# Fitting a nanobody to a Vibrio ATPase

How do you grip a surface made largely of leucine, isoleucine and valine? Such side chains are favorable to bury, but offer little directional chemistry to hold a partner in one orientation. That was the problem posed by our target, an ATPase from Vibrio, at a site spread across strands, loops and helices.

The target sequence: MNHRLIDINKAYNGVLMASFAELCQTTRSQNDYIEISREYHTVLLSELPQIDSNNDDAARRFIALVDEFYERNVCLIISAAVPLNELYVGERLSFEFQRCESRLTEMQSQDYLSREHLA

The starting nanobody: EVQLVESGGGLVQTGGSLRLSCTASGSTSNLQFMGWYRQVPGTQYELVAGITRGGTTFYEDSVKGRFTISRDNAKNTLYLQMNSLKPEDTGMYYCAGIAGIVSPPSWGQGTQVTVSS

Structure prediction before any mutation:
Amino acid sequence: MNHRLIDINKAYNGVLMASFAELCQTTRSQNDYIEISREYHTVLLSELPQIDSNNDDAARRFIALVDEFYERNVCLIISAAVPLNELYVGERLSFEFQRCESRLTEMQSQDYLSREHLA
Amino acid sequence: EVQLVESGGGLVQTGGSLRLSCTASGSTSNLQFMGWYRQVPGTQYELVAGITRGGTTFYEDSVKGRFTISRDNAKNTLYLQMNSLKPEDTGMYYCAGIAGIVSPPSWGQGTQVTVSS
């Protein structure tokens, strides 16, 4: 029985907890992710589903989110149903998502995690 | 994989204290997040407290000032010190963890905390 690990859209000082649905399955733009990346040094993103071709708009938003967080050294922690290499199973964004996966892998590294947040 | 085992639950009177422990084993070197969750039967899980690999802590408003989360990396152990306990704190307490950025969460089996009037 799978229980939701991170269930709430809440903000603490410098920490945001939000669902994939809230961040990537709503009408958000790159400007929203820039603003989040400036305000929060740590983001816990919950309930990331496997993304298929019916959800390419959400995949595009997730790619944009990762790009902006990467640029500002945000610590991104993700609760997902599948491993990173199975996250995107669509076709149109396969190249972009491979780059996104590479960035997510780098964001786990000690070198990345030692960097200061760029507000 | 990370395996999580909780301990320290029990029955305590209002105003009392308990210390929960959660020992992690397996591939623990990349634990990015650990947290304590609780559930009263028939309700949703509620995050009680969390701690990141970098040492950032955060708490649900109802426990702030009463509960303290901490992590001993040498022992791979997460703690929750619970002071000034109230009957509303009664529930099953679970340790949870995320290893790596995109990985399934790991859960312990839970430890019961019961606070009597």

Nobody measured binding here; every structure and outcome came from a predictive model. Residues are numbered sequentially along each chain, without an antibody numbering scheme.

At the start, the binder's framework residues Y37 and W107 rested on target L5, and its E60 formed a salt bridge with target K10. CDR1 and CDR2 covered the target's strands, while CDR3 reached toward target I78 and L84. Each trial was compared with the working design, meaning the best so far.

## F58Y and P104F

With F58Y in CDR2 and P104F in CDR3, the binder appeared, in the prediction, to bind far less tightly. F58 had lain against target Y12, V15, M17 and L44, while P104 had only grazed target A80. The variant could not be placed reliably. Burying a hydroxyl could have been costly, as could trading a rigid proline for a bulky ring. The starting nanobody remained the working design.

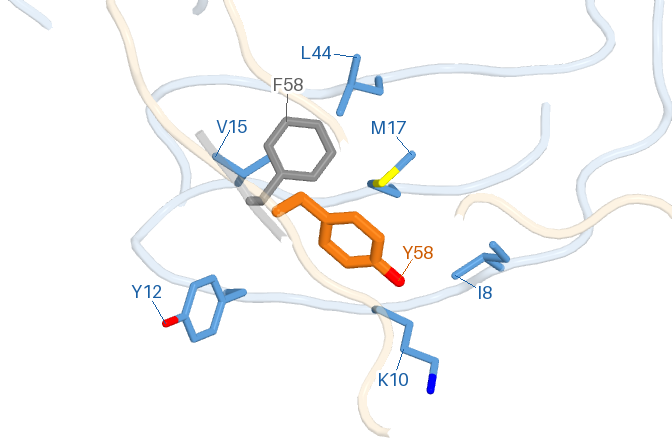
F58Y beside target Y12, V15, M17 and L44, with the old side chain gray, the new one orange and target residues blue. The close-ups each come from a single predicted structure, whose polar contacts are dashed; the text follows the consensus of the predictions, so the two can differ.

## F33Y and V102Y

The F33Y and V102Y variant, modelled in complex with the target, was seemingly a stronger binder. In CDR1, Y33 kept an aromatic ring against target L44 and I77. In CDR3, Y102 held on to target L84 but gave up valine's contact with target P83. Elsewhere, binder E60 gained a hydrogen bond to target Y12. These modest changes did not clearly explain the gain, but both substitutions were carried forward.

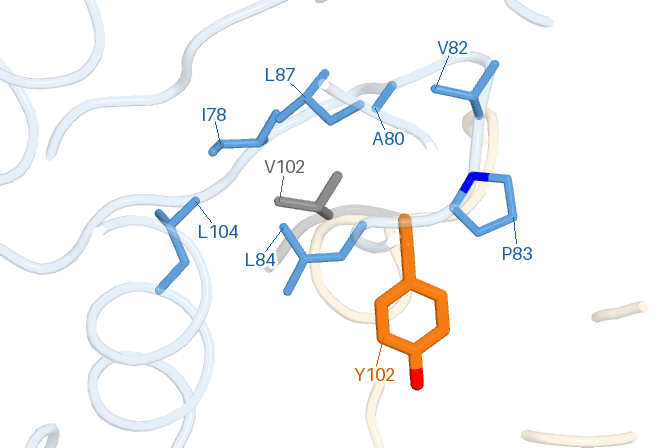
V102Y near target I78, P83 and L84.

## Y59I and I101L

With Y59I in CDR2 and I101L in CDR3, the binder may well have bound far less avidly, going by the prediction. Y59 had scarcely met target Y12, whereas I101 had nestled against target I78, L84 and Q108. No dependable complex emerged. Leucine branches differently from isoleucine and may have fitted poorly, or Y59 may have supported the nanobody's own fold. Neither substitution was kept.

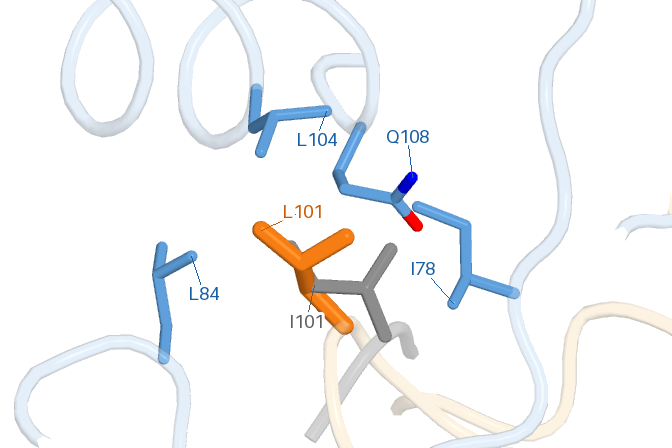
I101L, overlaid on the earlier pose, near target I78, L84 and Q108.

## T56P, F58S, I98L and S103A

With T56P, F58S, I98L and S103A, the modelled binder appeared to hold the target far less tightly. In CDR2, T56 had touched target H41, and F58 had covered target Y12, V15 and M17. In CDR3, I98 had leaned on target I77, and S103 had brushed target S79 and A80. The new arrangement was uncertain. Losing the large F58 ring was one plausible cause, though proline could also have distorted CDR2. The set was dropped.

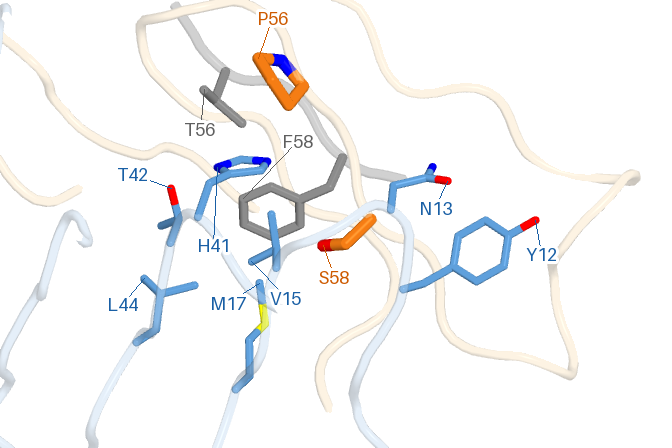
F58S and T56P near target Y12, V15, M17 and H41.

## R53G, Y102V, S103G and P104E

The variant carrying R53G, Y102V, S103G and P104E was, as modelled, seemingly a stronger binder. Consider the CDR3 backbone. Where S103 had only skimmed the surface, G103 made backbone-to-backbone hydrogen bonds with target I78 and A80. Binder I101 also bonded to the backbone of target I78, and traded target L84 for M107. V102 kept target L84 and added I78.

The other positions offered little. In CDR2, G53 lost arginine's faint touch on target Q110, and in CDR3, E104 exchanged proline's packing against target H3 for a brush with A80 and A81. Glycine, lacking a side chain, probably let the backbones draw together, although its effect was not isolated. All four substitutions entered the working design.

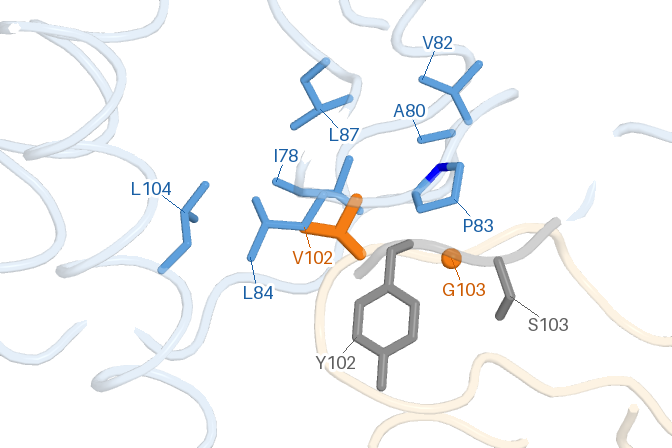
Y102V and S103G near target I78, A80 and L84.

## Y33F and G103Q

With Y33F and G103Q, the prediction was that the binder might well bind far less avidly. F33 met target L44 and I77 just as tyrosine had, but Q103 lost the backbone bonds to target I78 and A80. The binder shifted, and its E60 lost the bond to target Y12. The contacts pointed toward position 103 as the likelier cause. Both substitutions were discarded.

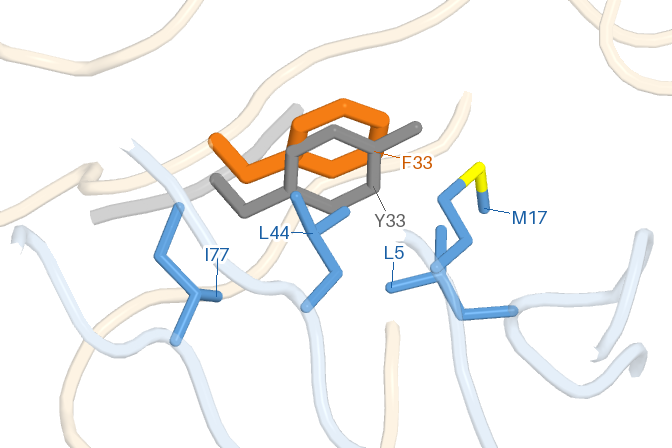
Y33F beside target L44 and I77.

## Y59K, I98S, V102L and P105E

With Y59K, I98S, V102L and P105E, the binder appeared to bind far less tightly in the model. Position 59 stayed peripheral. S98 gave up isoleucine's packing against target I77 and S79, and L102 kept target L84 but lost I78. E105 gained hydrogen bonds to target L5 and S79, where proline had simply rested on the latter. Meanwhile, binder I101 and G103 lost their backbone bonds to target I78. New polar contacts apparently could not repay those losses, and the working design stood.

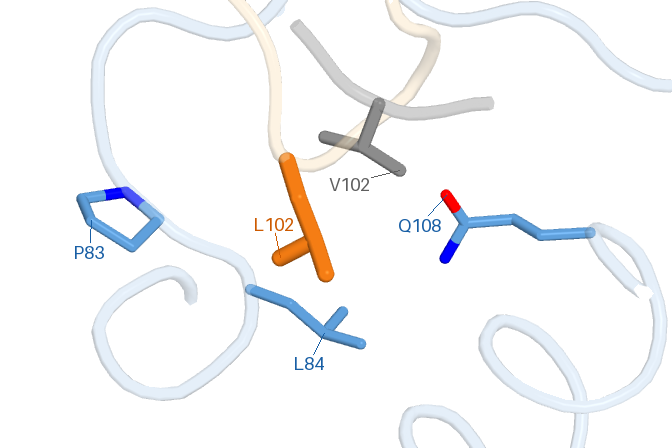
V102L near target P83 and L84, with the earlier binder overlaid on the new pose.

## G103M and E104R

The G103M and E104R variant, modelled with the target, was seemingly a much weaker binder. M103 lost glycine's bonds to target I78 and A80, and binder I101 lost its backbone bond too. R104 found no lasting partner, where glutamate had grazed target A80 and A81. Again, a long side chain at 103 seemed to hold the backbones apart. Neither substitution was retained.

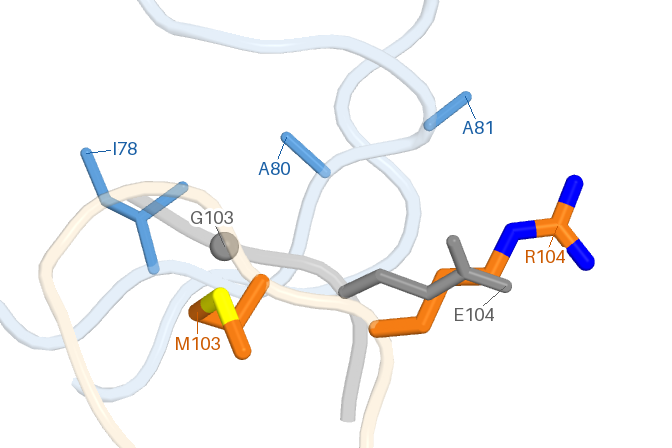
G103M and E104R near target I78, A80 and A81.

## V102Y and E104R

With V102Y and E104R, the binder may well have bound more avidly, according to the model. Valine had reached only target I78 and L84. Y102 settled into a hydrophobic pocket of target L48, I78, A80, P83, L84 and L87, and hydrogen-bonded to the backbone of target V82. R104 replaced glutamate's glancing contact with a bond to the backbone of target A81.

We had met both substitutions before. Tyrosine had reached only target L84 when binder residue 103 was serine, and arginine had found nothing beside methionine. Perhaps G103 positioned the loop so that its neighbors could engage. Both joined the working design.

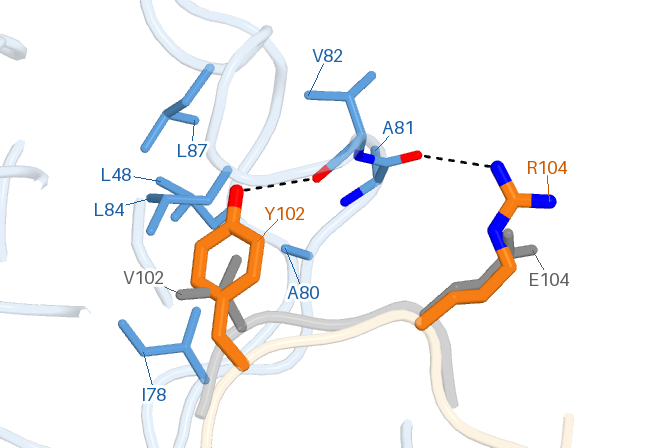
V102Y and E104R among target L48, I78, A81, V82 and L87.

## Q32V and G103Y

With Q32V and G103Y, predicted binding appeared far less tight. In CDR1, V32 lost glutamine's contact with target L113. Y103 merely brushed target I78, S79 and A80, without glycine's backbone bonds, suggesting that a ring fitted here no better than a flexible chain. The working design was unchanged.

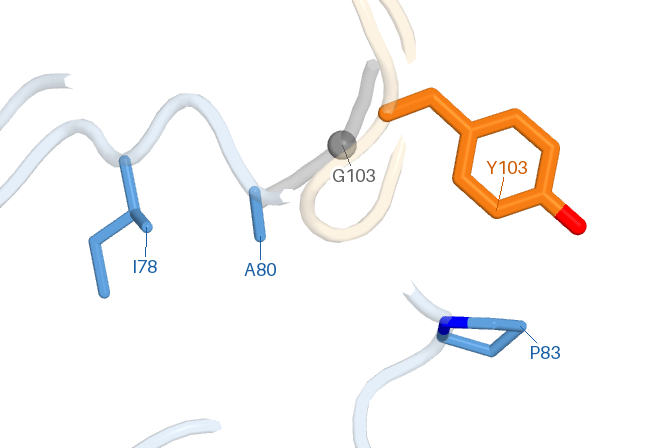
G103Y near target I78, A80 and P83.

## T56Q and A96W

The T56Q and A96W variant was seemingly a far weaker binder when modelled. Yet Q56 kept threonine's packing against target H41 and added a hydrogen bond to it. At the base of CDR3, W96 reached target L44, where alanine had hardly touched target L5. The contacts did not explain this result, and both substitutions were left behind.

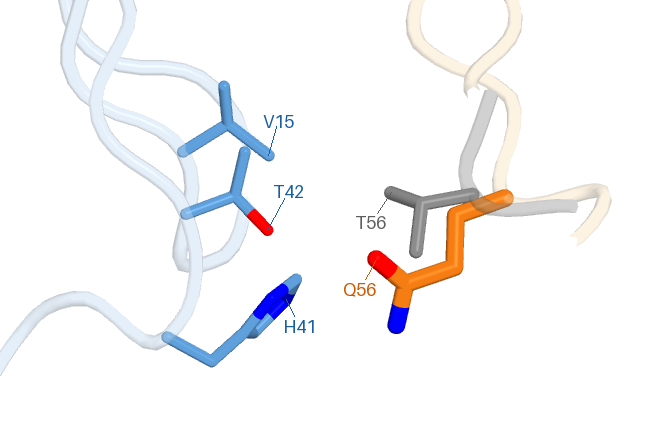
T56Q near target V15, H41 and T42.

## G97N and Y102H

With G97N and Y102H, the model suggested that the binder might well bind far less avidly. G97, in CDR3, had made no persistent target contact, while Y102 had filled the pocket. The variant had no trustworthy placement. The smaller, more polar histidine may have suited that pocket poorly, or the loop may have needed glycine's flexibility at 97. Neither was kept.

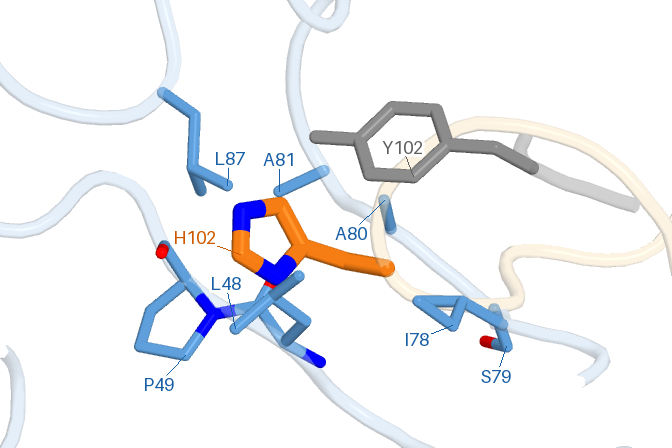
Y102H, overlaid on the earlier pose, near target L48, I78 and L87.

## F58D, G100S, Y102M and R104D

With F58D, G100S, Y102M and R104D, the modelled binder appeared to bind much less tightly. Gone were the F58 ring against the target's strands, the Y102 ring in the pocket and the arginine that had bonded to target A81. G100, in CDR3, had only grazed target Q108. No reliable complex was found, but placing charged aspartate on a hydrophobic patch was one likely penalty. The set was discarded.

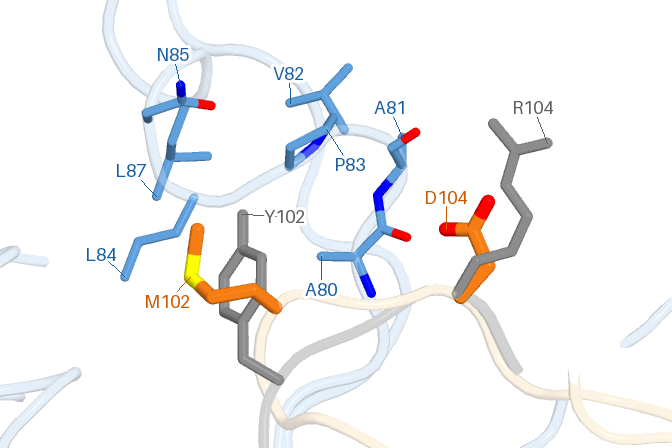
Y102M and R104D, overlaid on the earlier pose, near target A81, V82 and L84.

## I101F and G103Q

The I101F and G103Q variant, modelled in the complex, was seemingly far weaker. I101 had touched target L76, I77, M107 and Q108; F101 lay against target I78, L104 and Q108, without the backbone bond. Q103 lost glycine's bonds as well, and binder Y102 lost its bond to target V82. The loop's hydrogen bonds seemed to depend on one another. The working design stood.

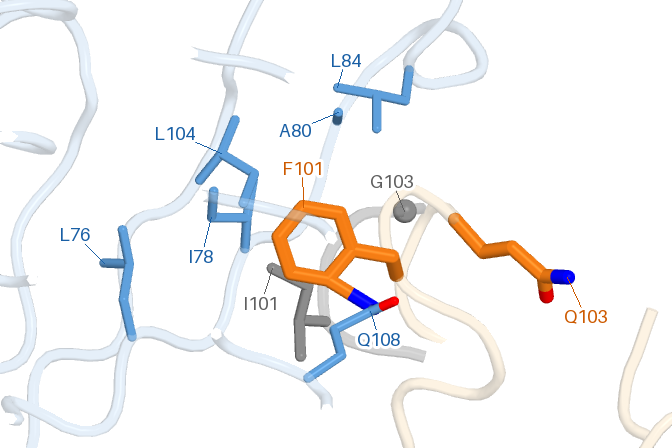
I101F and G103Q near target I78, A80 and Q108, with the earlier binder overlaid on the new pose.

## Y33A, T56N, F58Y and Y59F

With Y33A, T56N, F58Y and Y59F, the binder may well have bound far less avidly, as computed. N56 still met target H41, and F59 remained marginal. But A33 kept only target I77, and Y58 only target Y12 and M17, so both let go of target L44. Thinner coverage of the hydrophobic strands plausibly explained the decline. None was carried forward.

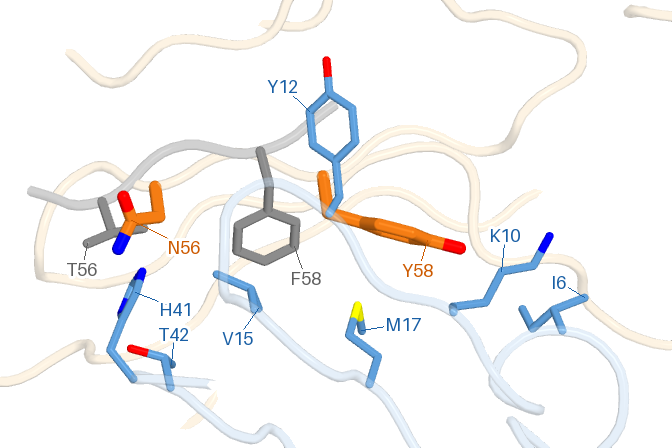
F58Y and T56N near target Y12, M17 and H41.

## F58I and Y102R

With F58I and Y102R, the binder appeared in the prediction to bind far less tightly. Its position was too uncertain to read new contacts. Isoleucine probably could not span target Y12, V15, M17 and L44 as phenylalanine had, and arginine would have brought a charge to tyrosine's oily pocket. Both were dropped.

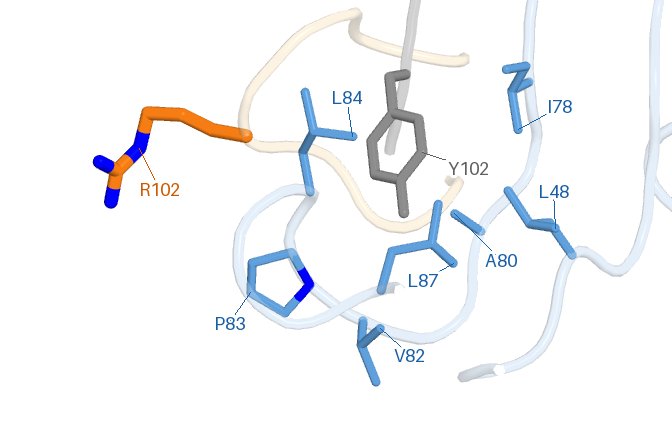
Y102R, overlaid on the earlier pose, near target L48, I78, L84 and L87.

## Y33E and I98F

The modelled Y33E and I98F variant was seemingly a much weaker binder. Y33 had covered target L44 and I77, and I98 had fitted among target L5, I77 and S79. No convincing arrangement replaced them. Glutamate is costly to remove from water, and phenylalanine may have been too bulky for isoleucine's space. Neither was retained.

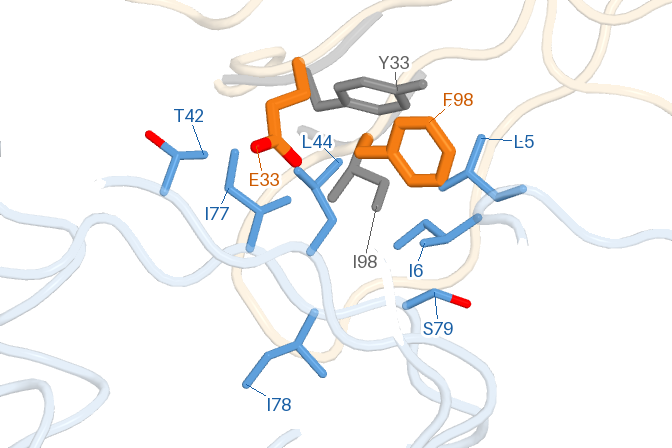
I98F and Y33E, overlaid on the earlier pose, near target L5, L44 and I77.

## F33Y, R53G, V102Y, S103G and P104R together

The best design overall came from the V102Y and E104R trial and differed from the start by these five substitutions. It was predicted to be a far better binder than the starting nanobody, with a confidently modelled interface.

Its sequence: EVQLVESGGGLVQTGGSLRLSCTASGSTSNLQYMGWYRQVPGTQYELVAGITGGGTTFYEDSVKGRFTISRDNAKNTLYLQMNSLKPEDTGMYYCAGIAGIYGRPSWGQGTQVTVSS

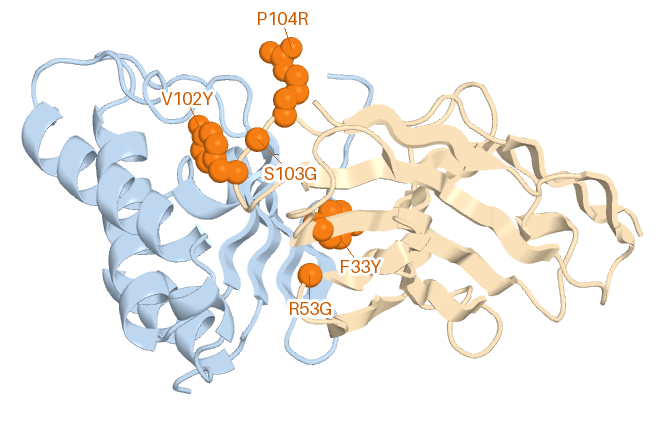
The whole final complex, with the target pale blue, the binder pale orange and side chains that differ from the start as orange spheres.

So what did this target want? The predictions favored hydrophobic packing held in register by backbone hydrogen bonds. In the binder's CDR3, that meant isoleucine at 98 and 101, tyrosine in the pocket at 102, and glycine at 103 against target I78 and A80, with arginine fitting at 104. Across the target's strands, they favored aromatic rings, with binder Y33 and F58. The framework contacts, Y37 and W107 on target L5 and E60 with target K10, persisted but were never varied.

The predictions argued against bulk at binder position 103, against small or charged residues at 33 and 58, against charge at 102, and against gaining side-chain contacts at the expense of backbone pairing. Because substitutions always came in groups, each preference remained an inference, with the most consistent support for keeping F58 and G103.